Reading a Nanobody Interface on an Anti-Anti-Sigma Factor, One Round of Mutations at a Time

How does a small antibody domain hold a surface that is greasy in one place, positively charged in another, and lined with exposed backbone in between? Greasy patches call for apolar side chains of the right size, a positive charge calls for a negative partner, and bare backbone calls for hydrogen bonds. The target here is an anti-anti-sigma factor from Streptosporangiales, one of a family of bacterial proteins that help control transcription by binding anti-sigma factors. The binder is a nanobody, numbered sequentially along its chain. Every structure and every ranking below came from computation, not from a binding experiment.

Target sequence: MTLLSIAIHPFHGFCLVRLAGDLAGDTREPWARTVDGDLLGSGRSRIVVDAARLGFCDLSGLRALMASQRRAEGMGGALRLIGVQGALARLIVVAQVVDQFPPYSGLAHASSWPRPP
Starting nanobody: QVQLVEYGGGSVQAGGYLRLSCVASGSTSSIIIMGWYRQAPGKERELVASIHSDFPPSYADSVKGRFTISRDNAKNTVYLQMNSLKPEDTAVYYCAAETEYSVGFDYWGQGTQVTVSS

Folding the sequences together gives this model.
Amino acid sequence: MTLLSIAIHPFHGFCLVRLAGDLAGDTREPWARTVDGDLLGSGRSRIVVDAARLGFCDLSGLRALMASQRRAEGMGGALRLIGVQGALARLIVVAQVVDQFPPYSGLAHASSWPRPP
Amino acid sequence: QVQLVEYGGGSVQAGGYLRLSCVASGSTSSIIIMGWYRQAPGKERELVASIHSDFPPSYADSVKGRFTISRDNAKNTVYLQMNSLKPEDTAVYYCAAETEYSVGFDYWGQGTQVTVSS
């Protein structure tokens, strides 16, 4: 059994989403319900995802991140990643999507809009 | 590993003020977010305010402009200044902490009662 834990921290101007566990095909439903449903569905389109505690991510999980990012951008926001490591980091490189998920040095960097200095 | 203790609850008349404090001990350097929650009888626990060291605090709409969360890093203490209190603010107030090693608020104090009478 693979579980995905998601914690939501709304701040002024953005939402921090912290992940632990696995983001994969069998855990996409908790992701979709929380991020696509609760956050994006309520109009909060500036999202920073902290993946430091994410243990595993497969291509299905990366596709979920990309789909939510496209939706956030369509609403005038962004979905940015911090703490990228392990399987997710390797997937981003192999799938050649570094331009979509550039490295951010931390939460302060990732939460600067419209662009980090 | 982290222990939280709330202080400063009590009874006050509407329009009054109270200051709550939350003293953290143990592995306090791992704490990344602290928050105040409240729970009135028969209701779900709700977030009142939260603080991260690098950003302005976040507040529930029902307390904006009346409550202020602040932090004293030297004392590992977080405060909630509660002004213009209303009977609707009557609740048990809980301090909560999230560490870098967990996802979600895993550490809670035992709560302190705030009662606002009209």

In the starting model, CDR2 covered the apolar part of the site: His52 lay against the target's Phe11 and Leu107, Phe55 against Phe14 and Leu107, and the Ser58 side chain hydrogen-bonded to the backbone of Pro10. CDR3 handled the rest. Glu98 formed a salt bridge with the target's Arg18 and a hydrogen bond with His9, the backbones of Thr99, Glu100 and Ser102 hydrogen-bonded to Arg18, Val103 was buried among Ile6, Ala7, Leu19 and their neighbors, and Phe105 sat on His9. From CDR1, Ile32 touched Arg18 and Ile33 touched His9. Below, "the template" means the best design so far.

1. The first candidate carried I32V/T99W/E100D/F105V, one mutation in CDR1 and three in CDR3. It ranked worse than the template, which stayed as it was. Ile32 had packed on the target's Arg18 and Phe105 on His9, while Thr99 and Glu100 had bonded to Arg18 through their backbones. The variant had no reliable modelled pose, so its new contacts cannot be read. Valine is smaller than either residue it replaced, and lost apolar contact may have contributed.

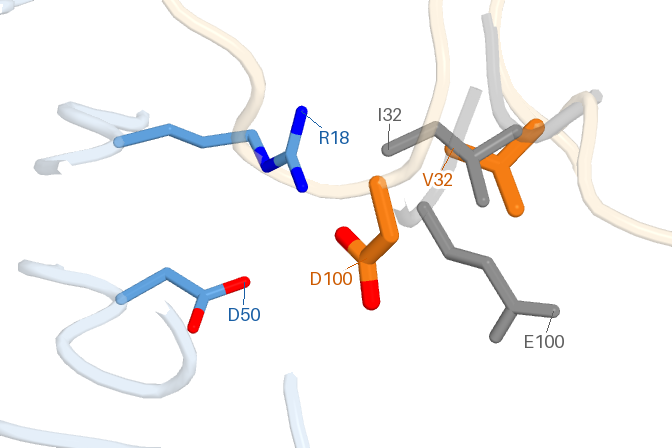
E100D and I32V near the target's Arg18 and Asp50, with old side chains gray, new ones orange and target residues blue, the variant laid onto the earlier design's pose. These views use one predicted model apiece and draw its polar contacts as dashes; the text follows the consensus of the predictions, so the two can differ.

2. Next came I32L/D54E/P56A, spanning CDR1 and CDR2. This candidate was a better predicted binder, and all three mutations entered the template. Leu32 kept the packing on the target's Arg18 that Ile32 had made. Glu54 came just within reach of Ala108, where Asp54 had no steady contact, and Ala56 stayed at the edge of Phe11, as Pro56 had. Glutamate's longer side chain may have helped, but these contact changes are too small to explain the gain.

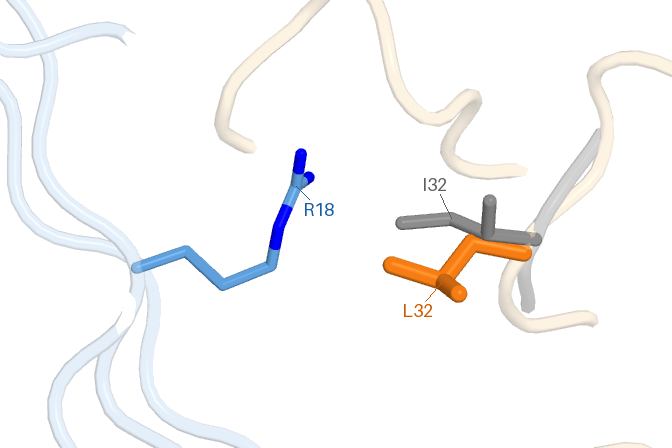
I32L beside the target's Arg18.

3. L32F/H52F/S58L put three larger apolar side chains into CDR1 and CDR2. Computed binding went down sharply, and the template was kept. There, Leu32 packed on Arg18, His52 packed on the target's Phe11 and Leu107, and the Ser58 side chain hydrogen-bonded to the backbone of Pro10. No trustworthy pose emerged for the variant. Leucine cannot make a side-chain hydrogen bond, so the loss of that link to Pro10 is one likely cost among the three changes.

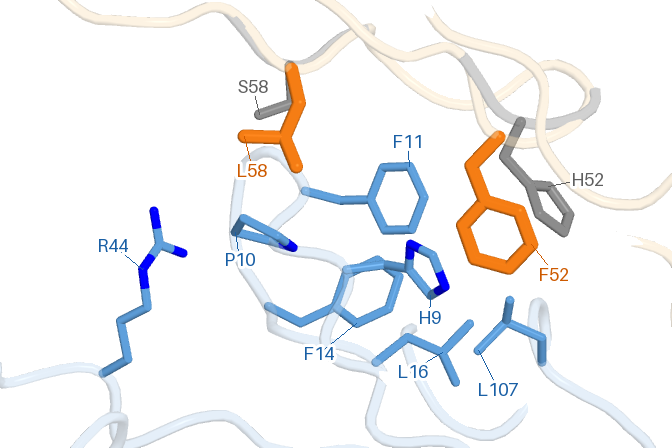
H52F and S58L near the target's His9, Pro10, Phe11, Phe14, Leu16, Arg44 and Leu107, the variant laid onto the earlier design's pose.

4. In F55K/G104M/F105Y, one mutation fell in CDR2 and two in CDR3. The candidate underperformed in silico by a wide margin, leaving the template unchanged. Phe55 had packed on the target's Phe14, Leu107 and Ala108, Gly104 had lain at the margin of Ala7, and Phe105 had covered His9. The model could not place the variant dependably. A charged lysine is poorly suited to an apolar patch, which probably hurt, though the share owed to each mutation is unknown.

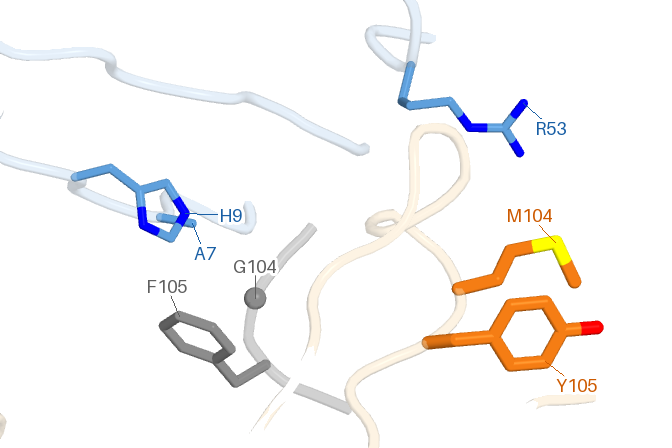
G104M and F105Y near the target's Ala7, His9 and Arg53, the variant laid onto the earlier design's pose.

5. The pair L32V/S58I returned to two positions already seen. Its predicted affinity was far lower, and neither mutation was kept. Before the change, Leu32 rested on the target's Arg18 and the Ser58 side chain bonded to the backbone of Pro10. The variant's pose was too uncertain to show what replaced those contacts. Isoleucine, like leucine, has no polar group with which to restore the bond to Pro10, a plausible part of the penalty.

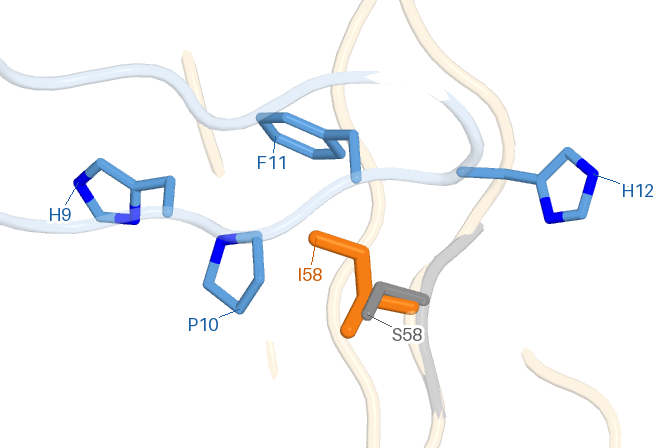
S58I near the target's His9, Pro10, Phe11 and His12, the variant laid onto the earlier design's pose.

6. F55I/D106N joined a CDR2 mutation to one in CDR3. This candidate ranked far better, and both mutations became part of the template. Ile55 still packed on the target's Phe14 and Leu107 and now reached Phe11 as well, while position 106 had no steady target contact before or after. Neighboring Glu54 also gained: its side chain packed on Leu107 and hydrogen-bonded to the backbones of Leu107 and Ala108. A smaller apolar residue at 55 may have let both side chains settle, although the two mutations were never separated.

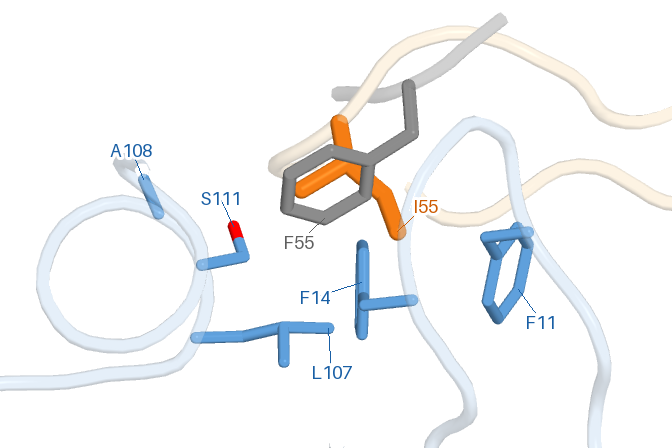
F55I among the target's Phe11, Phe14, Leu107, Ala108 and Ser111.

7. Four mutations followed together, M34V/S50N/S53R/S58P, the first in CDR1 and the others in CDR2. The result was a better predicted binder, and the whole set was carried forward. Asn50 packed on the target's Phe11 and hydrogen-bonded through its side chain to the backbone of Pro10, where Ser50 had made only marginal contact. Pro58 lost the contacts of Ser58 with those same two residues, and Glu54 lost its bond to the Ala108 backbone. Positions 34 and 53 touched nothing steadily in either model. Asparagine's polar side chain appears to have taken over the role of Ser58.

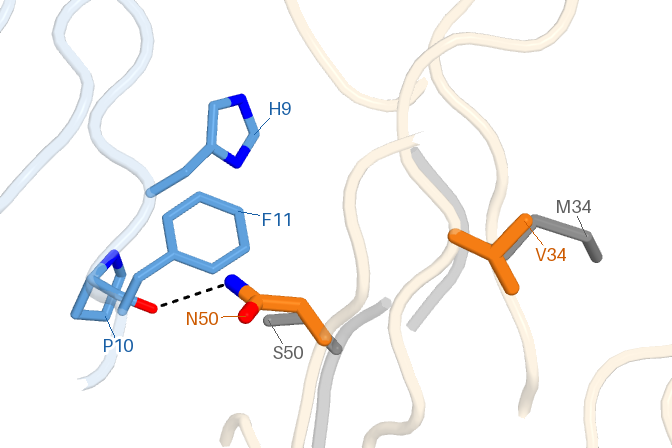
S50N and M34V near the target's His9, Pro10 and Phe11.

8. L32F/E54Q/E98T/Y101D altered all three CDRs. It ranked far worse, so the template stood. In that template, Glu98 made a salt bridge with the target's Arg18 and a hydrogen bond to His9, Glu54 held Leu107, Leu32 packed on Arg18, and the Tyr101 backbone bonded to Arg53. The new pose was not dependable enough to compare. Threonine carries no charge and cannot replace the salt bridge, a likely contributor to the loss.

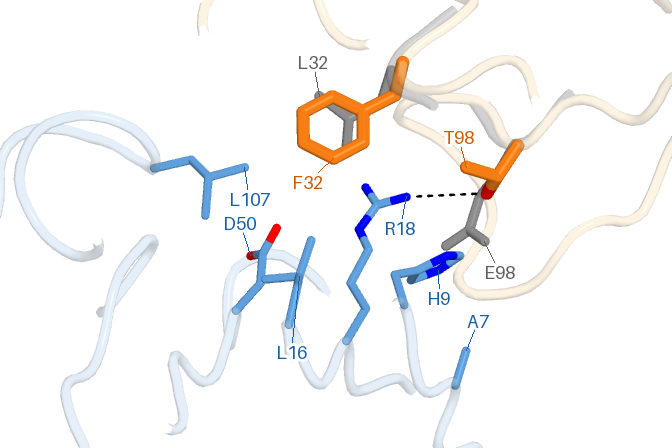
E98T and L32F near the target's Ala7, His9, Leu16, Arg18, Asp50 and Leu107.

9. I33E/I55L tested one position in CDR1 and one in CDR2. Computed binding dropped steeply, and the template remained in place. Ile33 had packed on the target's His9, and Ile55 on Phe11, Phe14 and Leu107. With no credible pose for the variant, the fate of these contacts is unknown. Glutamate gives up the apolar surface of Ile33 and adds a charge, the more obvious chemical disruption, but the pair does not reveal how leucine at 55 would fare alone.

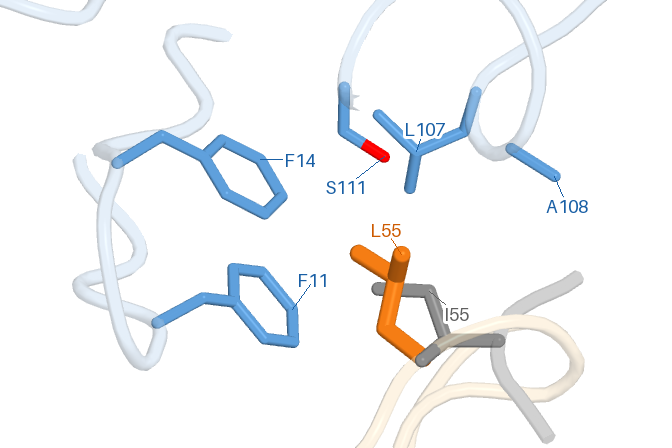
I55L near the target's Phe11, Phe14, Leu107, Ala108 and Ser111.

10. Two CDR3 residues changed in E98Y/F105N. The candidate was a far poorer predicted binder and was set aside. Here the new contacts could be read. Tyr98 packed on the target's His9 and Pro10 but lost the salt bridge to Arg18, and Asn105 no longer held His9. The backbone bonds of Glu100 and Ser102 to Arg18 disappeared, as did Ile55's packing on Phe11, while Ile33 gained contact with Phe11. An aromatic ring offers no negative charge for Arg18, which fits the decline.

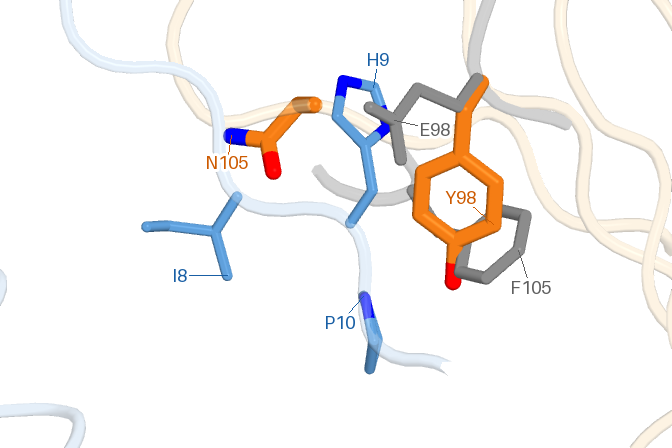
E98Y and F105N near the target's Ile8, His9 and Pro10, the old binder laid onto the new pose.

11. L32F/Y101H/F105P combined one CDR1 mutation with two in CDR3. It underperformed heavily in silico, and the template did not change. Phe32 still packed on the target's Arg18, as Leu32 had. His101 made only slight contact with Arg53 in place of a backbone hydrogen bond, Pro105 lost the packing on His9, and Thr99 lost its backbone bond to Arg18. Proline lacks the aromatic ring of Phe105, so the missing cover over His9 may account for some of the drop.

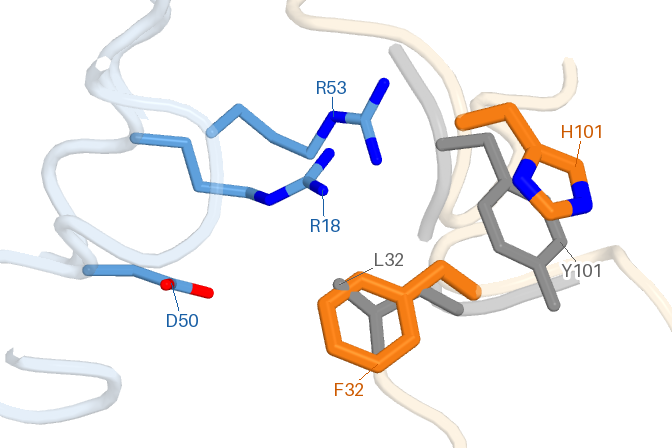
L32F and Y101H near the target's Arg18, Asp50 and Arg53.

12. I51V/E54I/I55N/F105I placed three mutations in CDR2 and one in CDR3. Predicted affinity was much lower, and none was retained. Val51 grazed the target's Phe11 just as Ile51 had. Ile54, however, lost Glu54's packing on Leu107 and the hydrogen bond to its backbone, Asn55 exchanged Phe11, Phe14 and Leu107 for Ala108 alone, and Ile105 no longer touched His9. A polar asparagine suits apolar neighbors poorly, one probable cause among several.

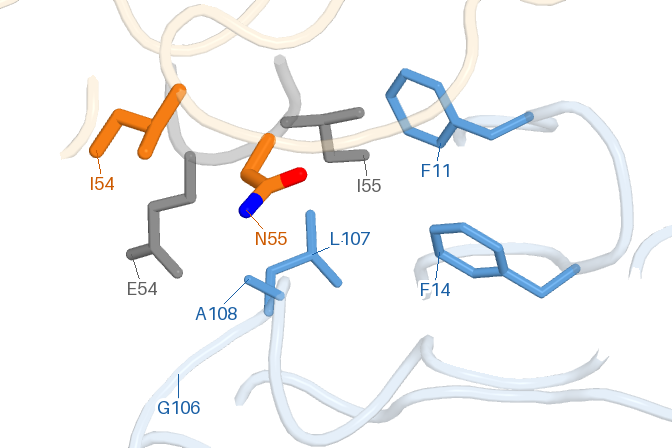
I55N and E54I near the target's Phe11, Phe14, Gly106, Leu107 and Ala108.

13. I33Q/T99E changed one residue in CDR1 and one in CDR3. The outcome was a far worse rank, with the template untouched. Ile33 had packed on the target's His9, and Thr99 had bonded to Arg18 through its backbone. The variant yielded no pose worth interpreting. Glutamine is polar where isoleucine was apolar, which may have weakened the packing; the effect of the new charge at 99 remains unclear.

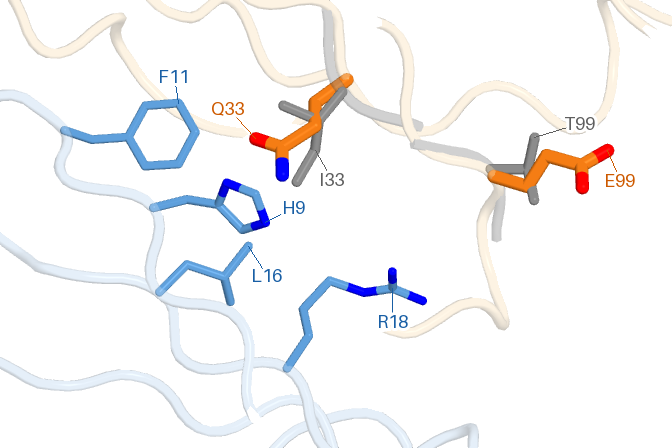
I33Q and T99E near the target's His9, Phe11, Leu16 and Arg18, the variant laid onto the earlier design's pose.

14. L32R/N50F/F105Q touched one position in each CDR. Computed binding fell far below that of the template, which was retained. Leu32 had packed on the target's Arg18, Asn50 had packed on Phe11 and bonded to the Pro10 backbone, and Phe105 had covered His9. What the variant did instead could not be modelled with confidence. Arginine at 32 sets one positive charge near another, and such repulsion is a reasonable suspect, though not an isolated one.

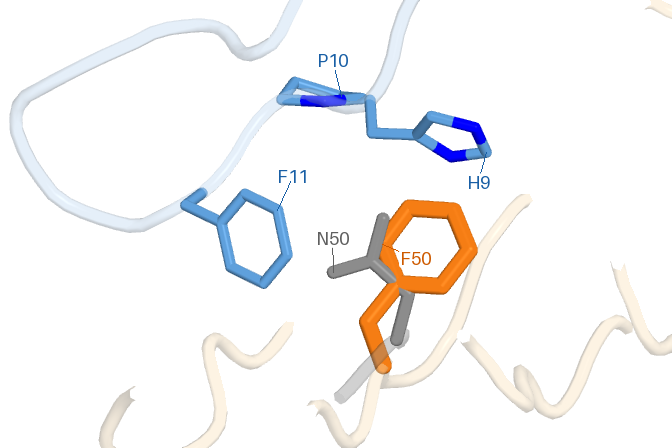
N50F near the target's His9, Pro10 and Phe11.

15. H52K/V103I paired a CDR2 mutation with one in CDR3. This candidate, too, was a far poorer predicted binder, and the template held. His52 had packed on the target's Phe11 and Leu107, while Val103 had been enclosed by Ser5, Ile6, Ala7, Arg18, Leu19, Ala20 and Arg53. The altered interface had no dependable model. Isoleucine is bulkier than valine and may have crowded that enclosed spot, but the charge brought by Lys52 could equally have mattered.

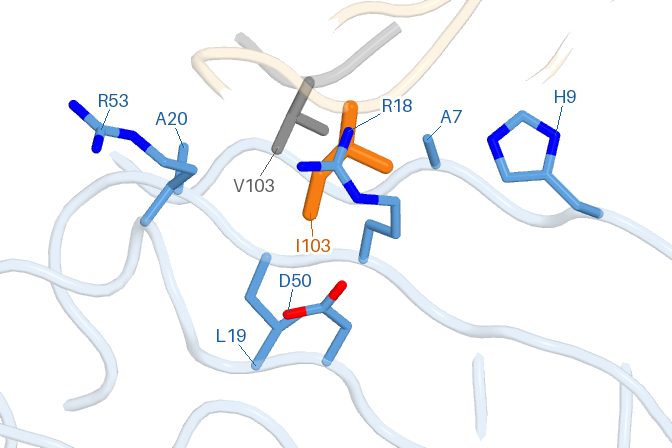
V103I near the target's Ala7, His9, Arg18, Leu19, Ala20, Asp50 and Arg53, the variant laid onto the earlier design's pose.

16. E98Q/E100K changed two acidic residues in CDR3. It ranked far worse, and neither mutation was adopted. Glu98 had supplied the salt bridge to the target's Arg18 and the hydrogen bond to His9, and Glu100 had bonded to Arg18 through its backbone. The variant's pose was unreliable. Glutamine is close to glutamate in size but neutral, and Lys100 adds a positive charge near Arg18, so lost attraction and new repulsion are both plausible reasons.

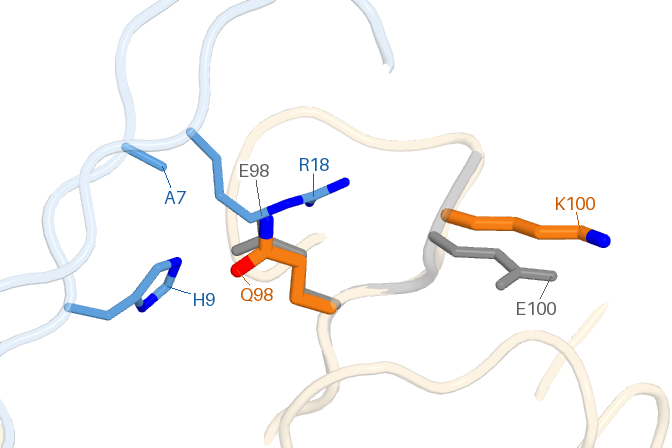
E98Q and E100K near the target's Ala7, His9 and Arg18, the variant laid onto the earlier design's pose.

The best design overall was the template formed in the seventh trial. It differed from the start by I32L/M34V/S50N/S53R/D54E/F55I/P56A/S58P/D106N, and it ranked far better than the starting nanobody, with a confidently modelled interface.

Final nanobody: QVQLVEYGGGSVQAGGYLRLSCVASGSTSSILIVGWYRQAPGKERELVANIHREIAPPYADSVKGRFTISRDNAKNTVYLQMNSLKPEDTAVYYCAAETEYSVGFNYWGQGTQVTVSS

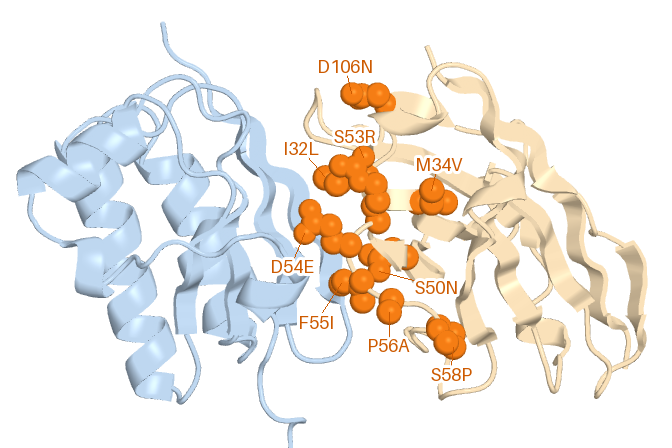
The whole final complex, target pale blue and binder pale orange, with the side chains that differ from the start shown as orange spheres.

What does this target want from a binder? The predictions favor a negative charge facing the target's Arg18: glutamate at 98 was kept throughout, and every candidate with threonine, tyrosine or glutamine there lost ground. Against Phe11, Phe14 and Leu107, they favor a compact apolar side chain at 55. Isoleucine arrived with a large gain, lysine and asparagine with large losses, and leucine remains unresolved because it was paired with I33E. Glutamate at 54 complements that patch by packing on Leu107 and bonding to its backbone.

The backbone of Pro10 seems to want a polar partner, either serine at 58 or asparagine at 50. Once Asn50 filled that role, proline at 58 was tolerated. His52 and Val103 are best left alone on present evidence, as is apolar Ile33 over His9. Phenylalanine at 105 also looks worth keeping, since all six replacements came in losing candidates, though never alone. At 32, leucine is the favored choice; valine, phenylalanine and arginine appeared only in candidates that ranked lower.

The things to avoid are charged or polar groups against the apolar patch, positive charge near Arg18, and the loss of the Pro10 hydrogen bond without a substitute. Because mutations were always combined, these are preferences drawn from predictions, and single changes would be the natural way to test them.